# Stepwise substitutions in a minibinder against a HAD family hydrolase

The target was a HAD family hydrolase from Actinomycetes.

Target sequence: MATGQAVAFFDVDETLIAAKSMVAFWQHWAPDRPDELVTLLTGPLTRAERNRAYFRLFAGVPADRLRAAGQDWYRSFRTGPDAFLPGSVAALRGHLTAGHRIALVSGSCRELLAPLAEELGAELILCTEPELDRTGRLTGEVAEPMIGEAKAAAVRRTIAALGLRTADCYAYGDDATDLPMLLAVGHPVAVGTDAGLAEQAARAGWRVLGN

Starting binder sequence: MSKKEMKEVFKRMIKYYREHGFDSEQRKAINDALNALWDGDDDDDDPDVIKRLQEALDTLIRSLGGDFYDEFKREE

Folding the sequences together gives this model.
Amino acid sequence: MATGQAVAFFDVDETLIAAKSMVAFWQHWAPDRPDELVTLLTGPLTRAERNRAYFRLFAGVPADRLRAAGQDWYRSFRTGPDAFLPGSVAALRGHLTAGHRIALVSGSCRELLAPLAEELGAELILCTEPELDRTGRLTGEVAEPMIGEAKAAAVRRTIAALGLRTADCYAYGDDATDLPMLLAVGHPVAVGTDAGLAEQAARAGWRVLGN
Amino acid sequence: MSKKEMKEVFKRMIKYYREHGFDSEQRKAINDALNALWDGDDDDDDPDVIKRLQEALDTLIRSLGGDFYDEFKREE
Repeated sequence: MATGQAVAFFDVDETLIAAKSMVAFWQHWAPDRPDELVTLLTGPLTRAERNRAYFRLFAGVPADRLRAAGQDWYRSFRTGPDAFLPGSVAALRGHLTAGHRIALVSGSCRELLAPLAEELGAELILCTEPELDRTGRLTGEVAEPMIGEAKAAAVRRTIAALGLRTADCYAYGDDATDLPMLLAVGHPVAVGTDAGLAEQAARAGWRVLGN
Repeated sequence: MSKKEMKEVFKRMIKYYREHGFDSEQRKAINDALNALWDGDDDDDDPDVIKRLQEALDTLIRSLGGDFYDEFKREE
């Protein structure tokens, strides 16, 4: 049992990797159809609504096909010279050396995140879970986009399920929508230069990590 | 140009390029624009987002030659 250990929770996009992974994946998945992504990004949707709209683009797709495409995308992506954010990856590796467990927390899905988690040694993935029908195809729906307060709720549930104290755990995020997750742990770390996050970090005395 | 206006120009340009194909420079510009839009709310006037979107549009416009502003943008 891992009682007494800490978990370090990492946002993925612009925290561990230098990409918006769902944007990059769409360009891999449907390079001849960027207009479908443009439509949802130029409309009047909230972040959570965009997440739902993104997964609707995959309605009818077999989960195994999505998983294989995610593996293919990652295999190509990871070879880029600036694919990973070195300060954040170094922090992640430091947690592993200290005996801490690693969780990825992302609005993306397991099909896209799994190869990254495997490479980095993240044993936990807290992500948006697309709904599957009885034949294993995505319906296009999700119950709860892993955005904002949903991230914080997932972090709190994970800490409680592992019998850990929030005071001992870490969270890394780069954007103001990560504030609920960062507030859910005793060791929040602000990554990068987002102005809203920087203001909170300064007020609260949070560690700031550059890359 | 406002962020709303840039979004509308971008949508029109993407339809044009989808019908005519994308080269690697155009794909990079499209990706840069999509990344700039991904984190934004409709009412967010973050100067960095606006700058990145403008730069991407300038690249796409350069690919069409000098007539874009005369032909496409005047329809705002």

All structures and outcomes here came from a predictive model, and none was confirmed by experiment.

## Step 1: D39Y

D39Y, in the binder loop after helix 2, ranked worse than the starting design. Asp39 had formed a salt bridge with target Lys20 and a backbone hydrogen bond to target Arg47, whereas tyrosine only rested against both. This basic patch probably favored a carboxylate, and the starting design remained the current lead.

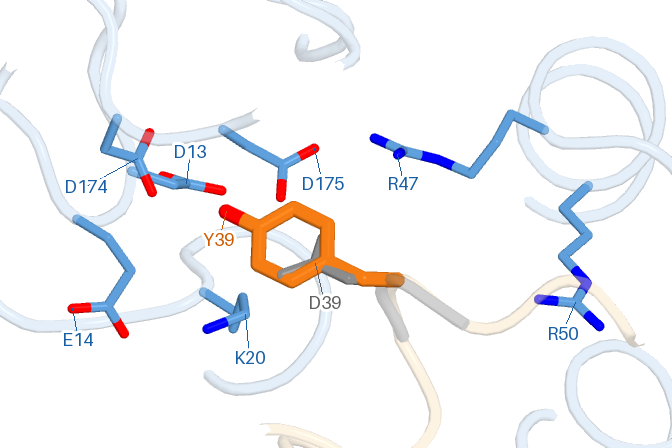
D39Y near target Lys20, Arg47 and Arg50, with the old side chain in gray, the new one in orange and target residues in blue. Each close-up shows one of several predicted models, with close polar atoms joined by dashes; the text goes by what most predictions agree on, which may be fewer bonds.

## Step 2: K11Q

K11Q, in helix 1, left the ranking about the same and was not kept. Lysine had touched target Thr42, while glutamine leaned toward target Val38, one helical turn away. The two arrangements seemed to be of similar value.

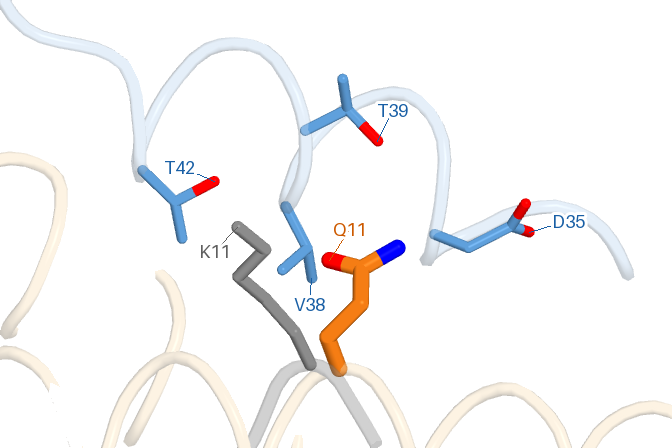
K11Q with target Asp35, Val38, Thr39 and Thr42.

## Step 3: L37M

With L37M in helix 2, the design was less likely to bind, by the model. Methionine preserved the leucine's packing against target Leu41 and its backbone hydrogen bond to target Arg50. A few contacts shifted elsewhere, but none clearly explained the decline.

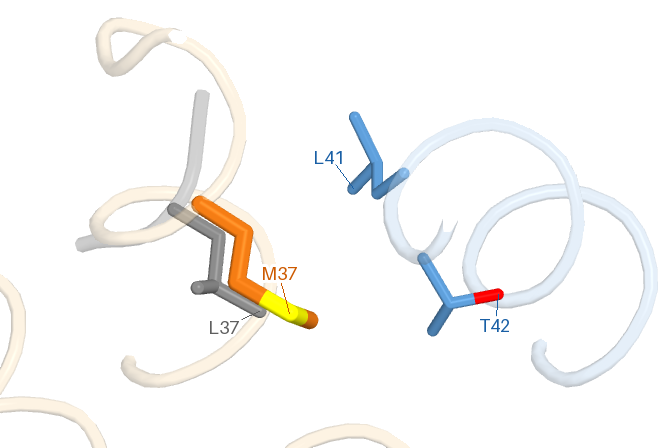
Binder substitution L37M beside target Leu41 and Thr42.

## Step 4: K7F

K7F, early in helix 1, ranked worse. The ring lay against target Thr42, as lysine had, but farther along the helix binder Lys11, Ile14 and Arg18 lost their packing with target Thr42, Val38 and Asp35, respectively. The ring may have disturbed how the helix sat.

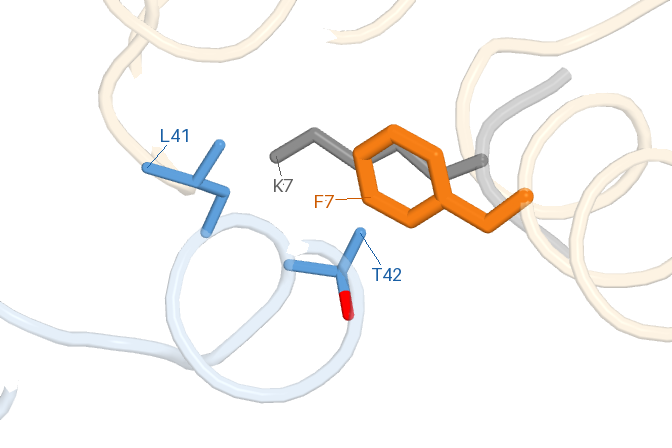
K7F next to target Leu41 and Thr42.

## Step 5: N35H

The model judged N35H, in helix 2, less likely to bind. Asparagine had touched only target Lys20, and histidine also reached target Ala19, Val23 and Ala24. However, the backbone hydrogen bond from binder Leu37 to target Arg50 disappeared, so accommodating the ring may have displaced the end of the helix.

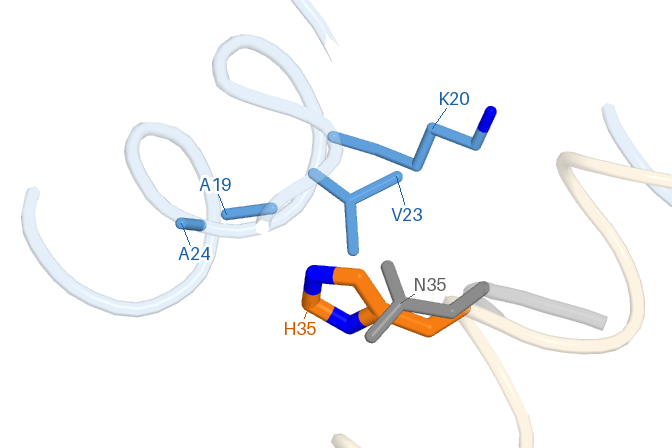
N35H among target Ala19, Lys20, Val23 and Ala24.

## Step 6: K7R

K7R ranked worse than the current lead. Arginine retained the positive charge and the contact with target Thr42, yet binder Lys11 came away from that threonine, binder Leu34 from target Leu41, and binder Leu37 from target Arg50. Charge alone apparently did not account for the preference for lysine.

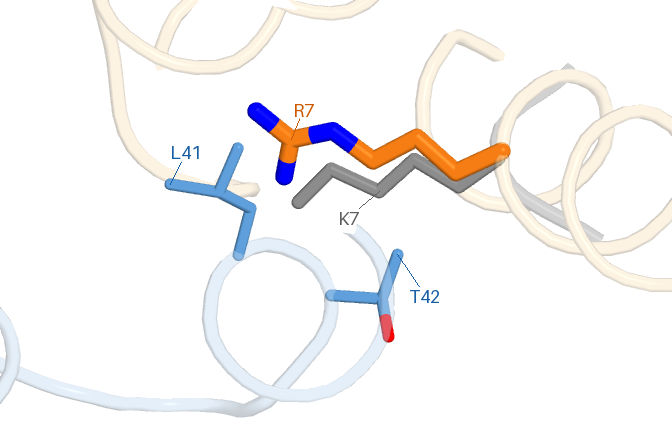
K7R alongside target Leu41 and Thr42.

## Step 7: R18K

R18K, late in helix 1, ranked better and became the current lead. Lysine kept the salt bridge to target Asp35 while giving up arginine's hydrogen bond to the target Asp32 backbone and its contact with target Arg33. It may have helped to hold the acid without lying against another positive residue. Binder Arg27 also gained a hydrogen bond to the target Pro31 backbone, though that bond had appeared in poorer variants too.

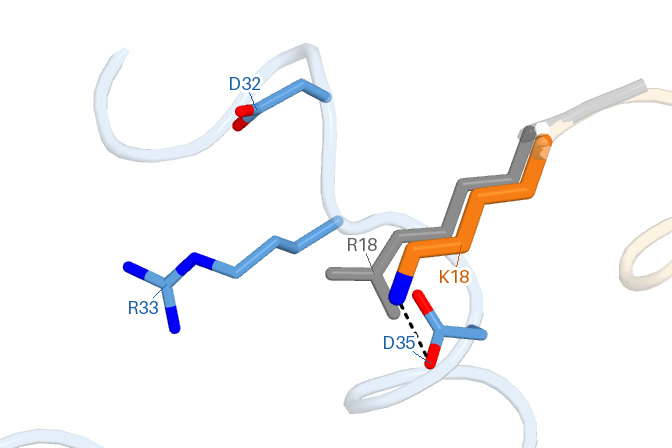
R18K with target Asp32, Arg33 and Asp35.

## Step 8: K18Y

K18Y made the new lead less likely to bind, by the model. Tyrosine gave up the salt bridge to target Asp35 and settled on target Pro34, which binder Phe22 no longer touched. Both basic residues had paired with Asp35, and losing that pairing was a plausible cost. Lys18 stayed.

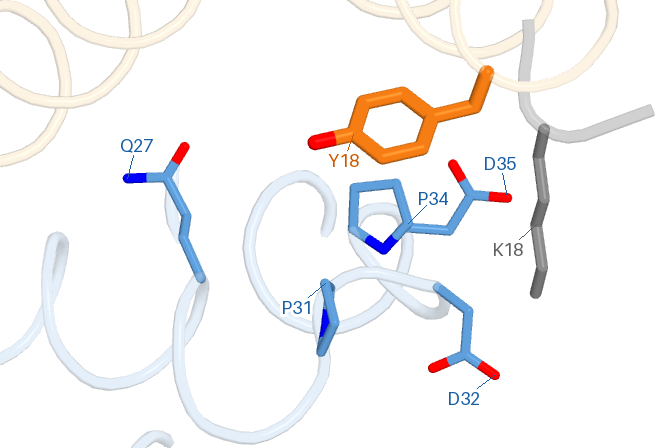
K18Y near target Pro31, Pro34 and Asp35.

## Step 9: D41Y

The loop substitution D41Y ranked about level with the current lead and was set aside. Aspartate's salt bridge to target Arg47 gave way to ring packing against that arginine and target Thr177, which might have offset the loss.

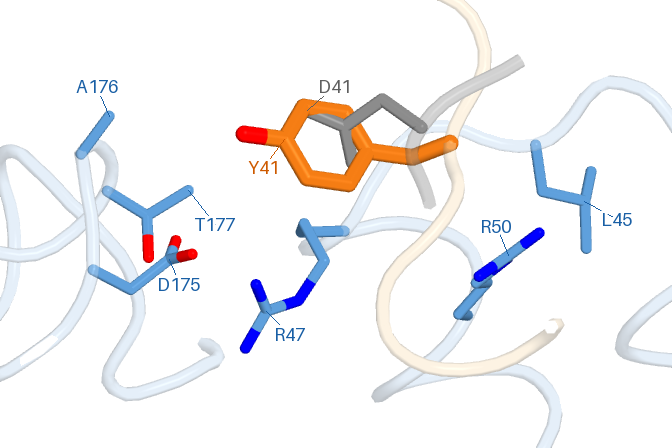
D41Y with target Arg47, Arg50 and Thr177.

## Step 10: D41N

D41N made no appreciable difference to the ranking, so Asp41 was retained. Asparagine is close to aspartate in size but neutral, and it made no lasting contact with the target. This suggested that the salt bridge to target Arg47 had contributed little in the first place.

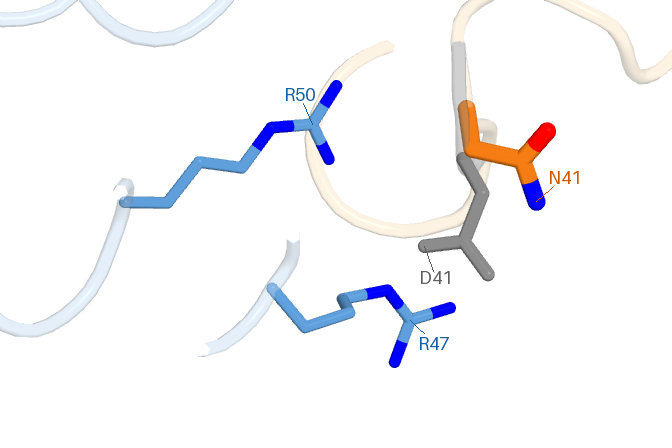
D41N beside target Arg47 and Arg50.

## Step 11: L37D

Binding was less likely, by the model, with L37D in helix 2. Aspartate still touched target Leu41, but the backbone hydrogen bond to target Arg50 was gone, and neighboring binder Trp38 lost target Met22 and Leu41. A carboxylate is costly to strip of water against a leucine, and it probably unsettled this hydrophobic cluster. Since methionine had also fared worse, leucine's shape seemed to matter as well.

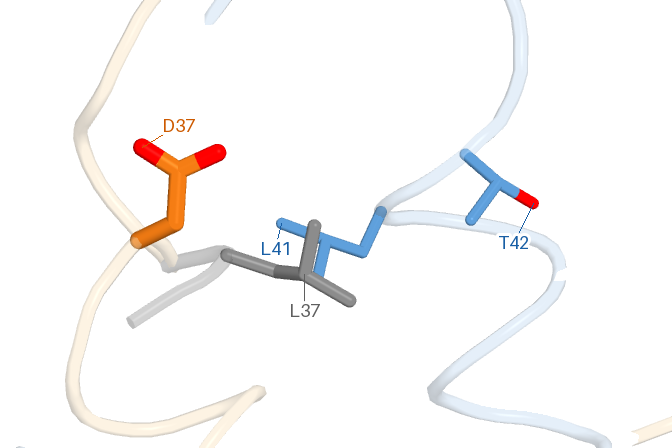
Binder substitution L37D near target Leu41 and Thr42.

## Step 12: L34V

L34V, in helix 2, ranked about the same and was not adopted. Leucine had sat among target Val23, Leu37, Val38 and Leu41, and the shorter valine no longer reached Val38. New contacts nearby, including binder Trp38 against target Leu37, may have compensated.

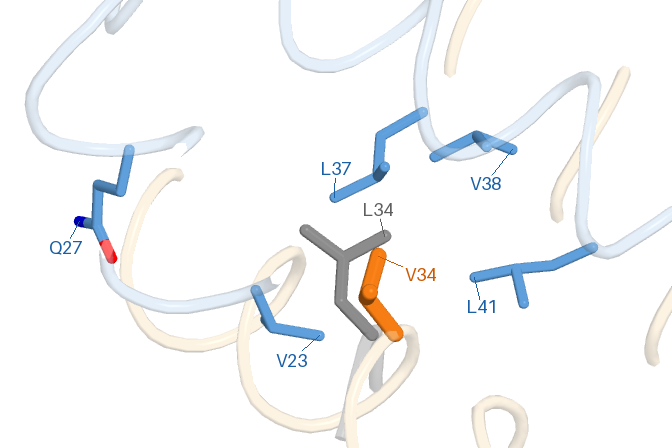
L34V among target Val23, Leu37, Val38 and Leu41.

## Step 13: L34W

L34W ranked far worse. Tryptophan kept all of leucine's partners and added target Gln27, but binder Phe10, Ile14 and Phe22 lost touch with target Val38, Asp35 and Pro34, respectively. Binder Asp39 also came close to the like-charged target Asp175. The bulky, rigid indole probably acted as a wedge, lifting helix 1 off the target.

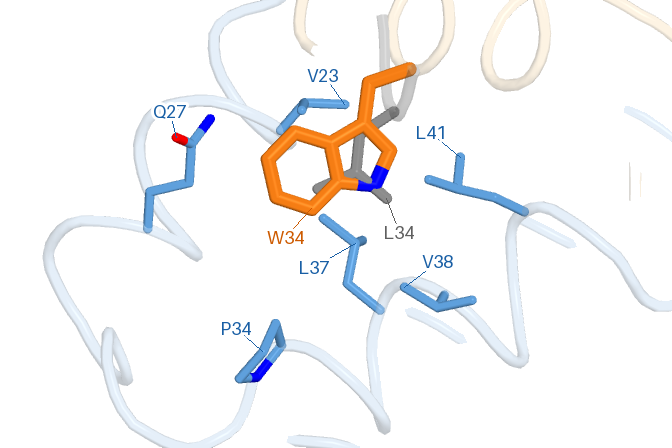
L34W with target Val23, Gln27, Pro34, Leu37, Val38 and Leu41.

## Step 14: D42P

With D42P in the loop, the design was more likely to bind, by the model, and the substitution joined R18K in the current lead. Aspartate had touched only target Pro44, while proline reached target Leu45 too. Its nonpolar ring plausibly suited those neighbors better, and its restricted backbone may have steadied the binder loop.

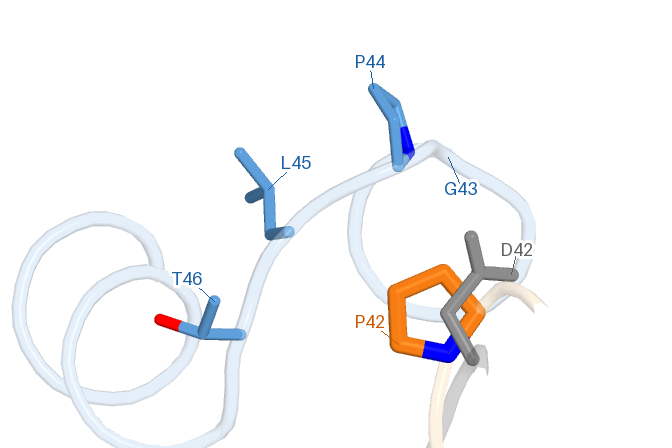
D42P beside target Gly43, Pro44, Leu45 and Thr46.

## Step 15: K11R

The ranking was essentially unchanged by K11R, and Lys11 stayed. Arginine kept the contact with target Thr42 and added a hydrogen bond to it. Such bonds compete with water, which may be why this one brought no clear benefit.

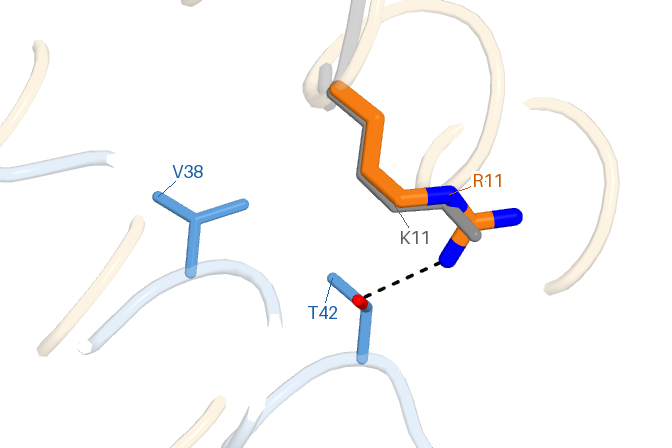
K11R near target Val38 and Thr42.

## Step 16: L34M

L34M ranked better and was carried into the current lead. Methionine held on to target Val23, Leu37, Val38 and Leu41 and extended to target Gln27 and Pro34. Unlike tryptophan, it left the helix 1 contacts intact, suggesting that a slender, flexible chain could fill the site without prying it open. In the loop, the salt bridge to target Arg47 passed from binder Asp41 to Asp39, and Asp41 instead bonded to that arginine's backbone.

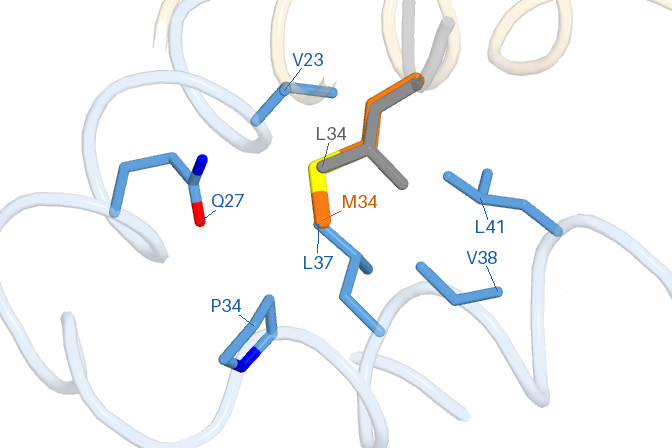
L34M among target Val23, Gln27, Pro34, Leu37, Val38 and Leu41.

## Step 17: K7L

By the model, K7L left the design less likely to bind. Leucine met target Thr42 just as lysine had, and nothing changed elsewhere, so the contacts offered no explanation.

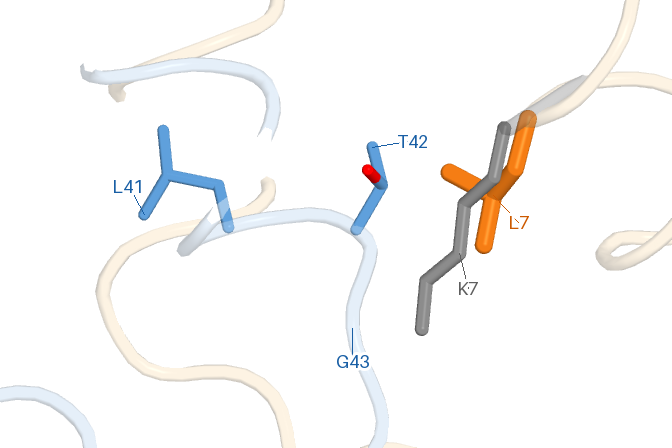
K7L with target Leu41, Thr42 and Gly43.

## Step 18: G40R

G40R, in the loop after helix 2, ranked far worse. The backbone hydrogen bond to target Arg50 survived, but binder Asp41 lost its bond to the target Arg47 backbone, and binder Lys11 left target Thr42. The turn may have needed glycine's backbone freedom, or a positive charge may have been unwelcome near the target's arginines. This step could not separate the two.

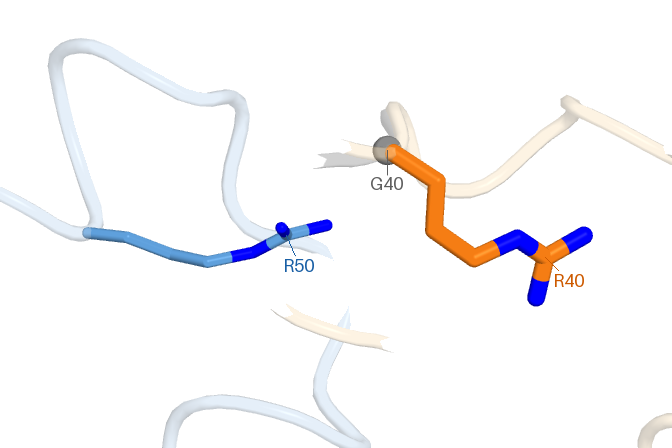
G40R beside target Arg50.

## The final design

The best design carried R18K+L34M+D42P. It ranked far better than the start, and its interface was predicted with confidence.

Final binder sequence: MSKKEMKEVFKRMIKYYKEHGFDSEQRKAINDAMNALWDGDPDDDDPDVIKRLQEALDTLIRSLGGDFYDEFKREE

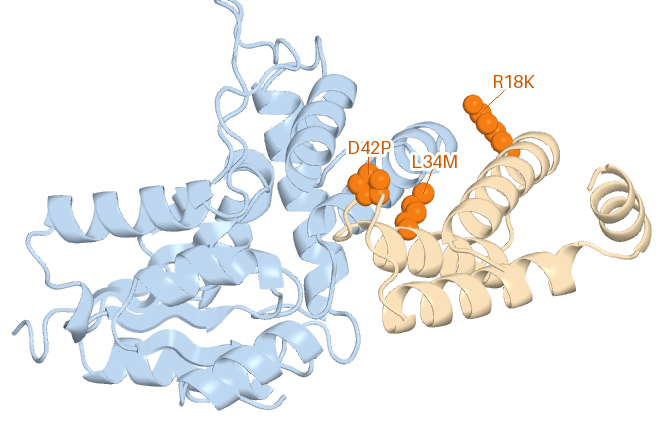
The whole final complex, with the target in pale blue, the binder in pale orange and the side chains of R18K+L34M+D42P as orange spheres.

## What the predictions favored

The modelled interface centered on a hydrophobic target surface formed by Val23, Pro34, Leu37, Val38 and Leu41. Against it, the predictions favored flexible methionine at binder position 34 and leucine at binder position 37. Binder Phe10, Ile14, Phe22 and Trp38 completed that packing, although their importance was never tested by substitution.

At the edges, the model preferred binder Lys18 opposite target Asp35, and binder Asp39 opposite target Lys20 and Arg47. The binder loop did best with glycine at 40 and with proline at 42, the latter against target Pro44 and Leu45. Binder positions 11 and 41 tolerated the substitutions tried, whereas Lys7 and Asn35 outranked their replacements.

The predictions argued against aromatic rings in place of the binder's charges at 18 and 39, against an acid at 37, and most strongly against tryptophan at 34 or arginine at 40. Extra contacts did not reliably help: broader packing at positions 34 and 42 ranked better only where the packing elsewhere stayed in place.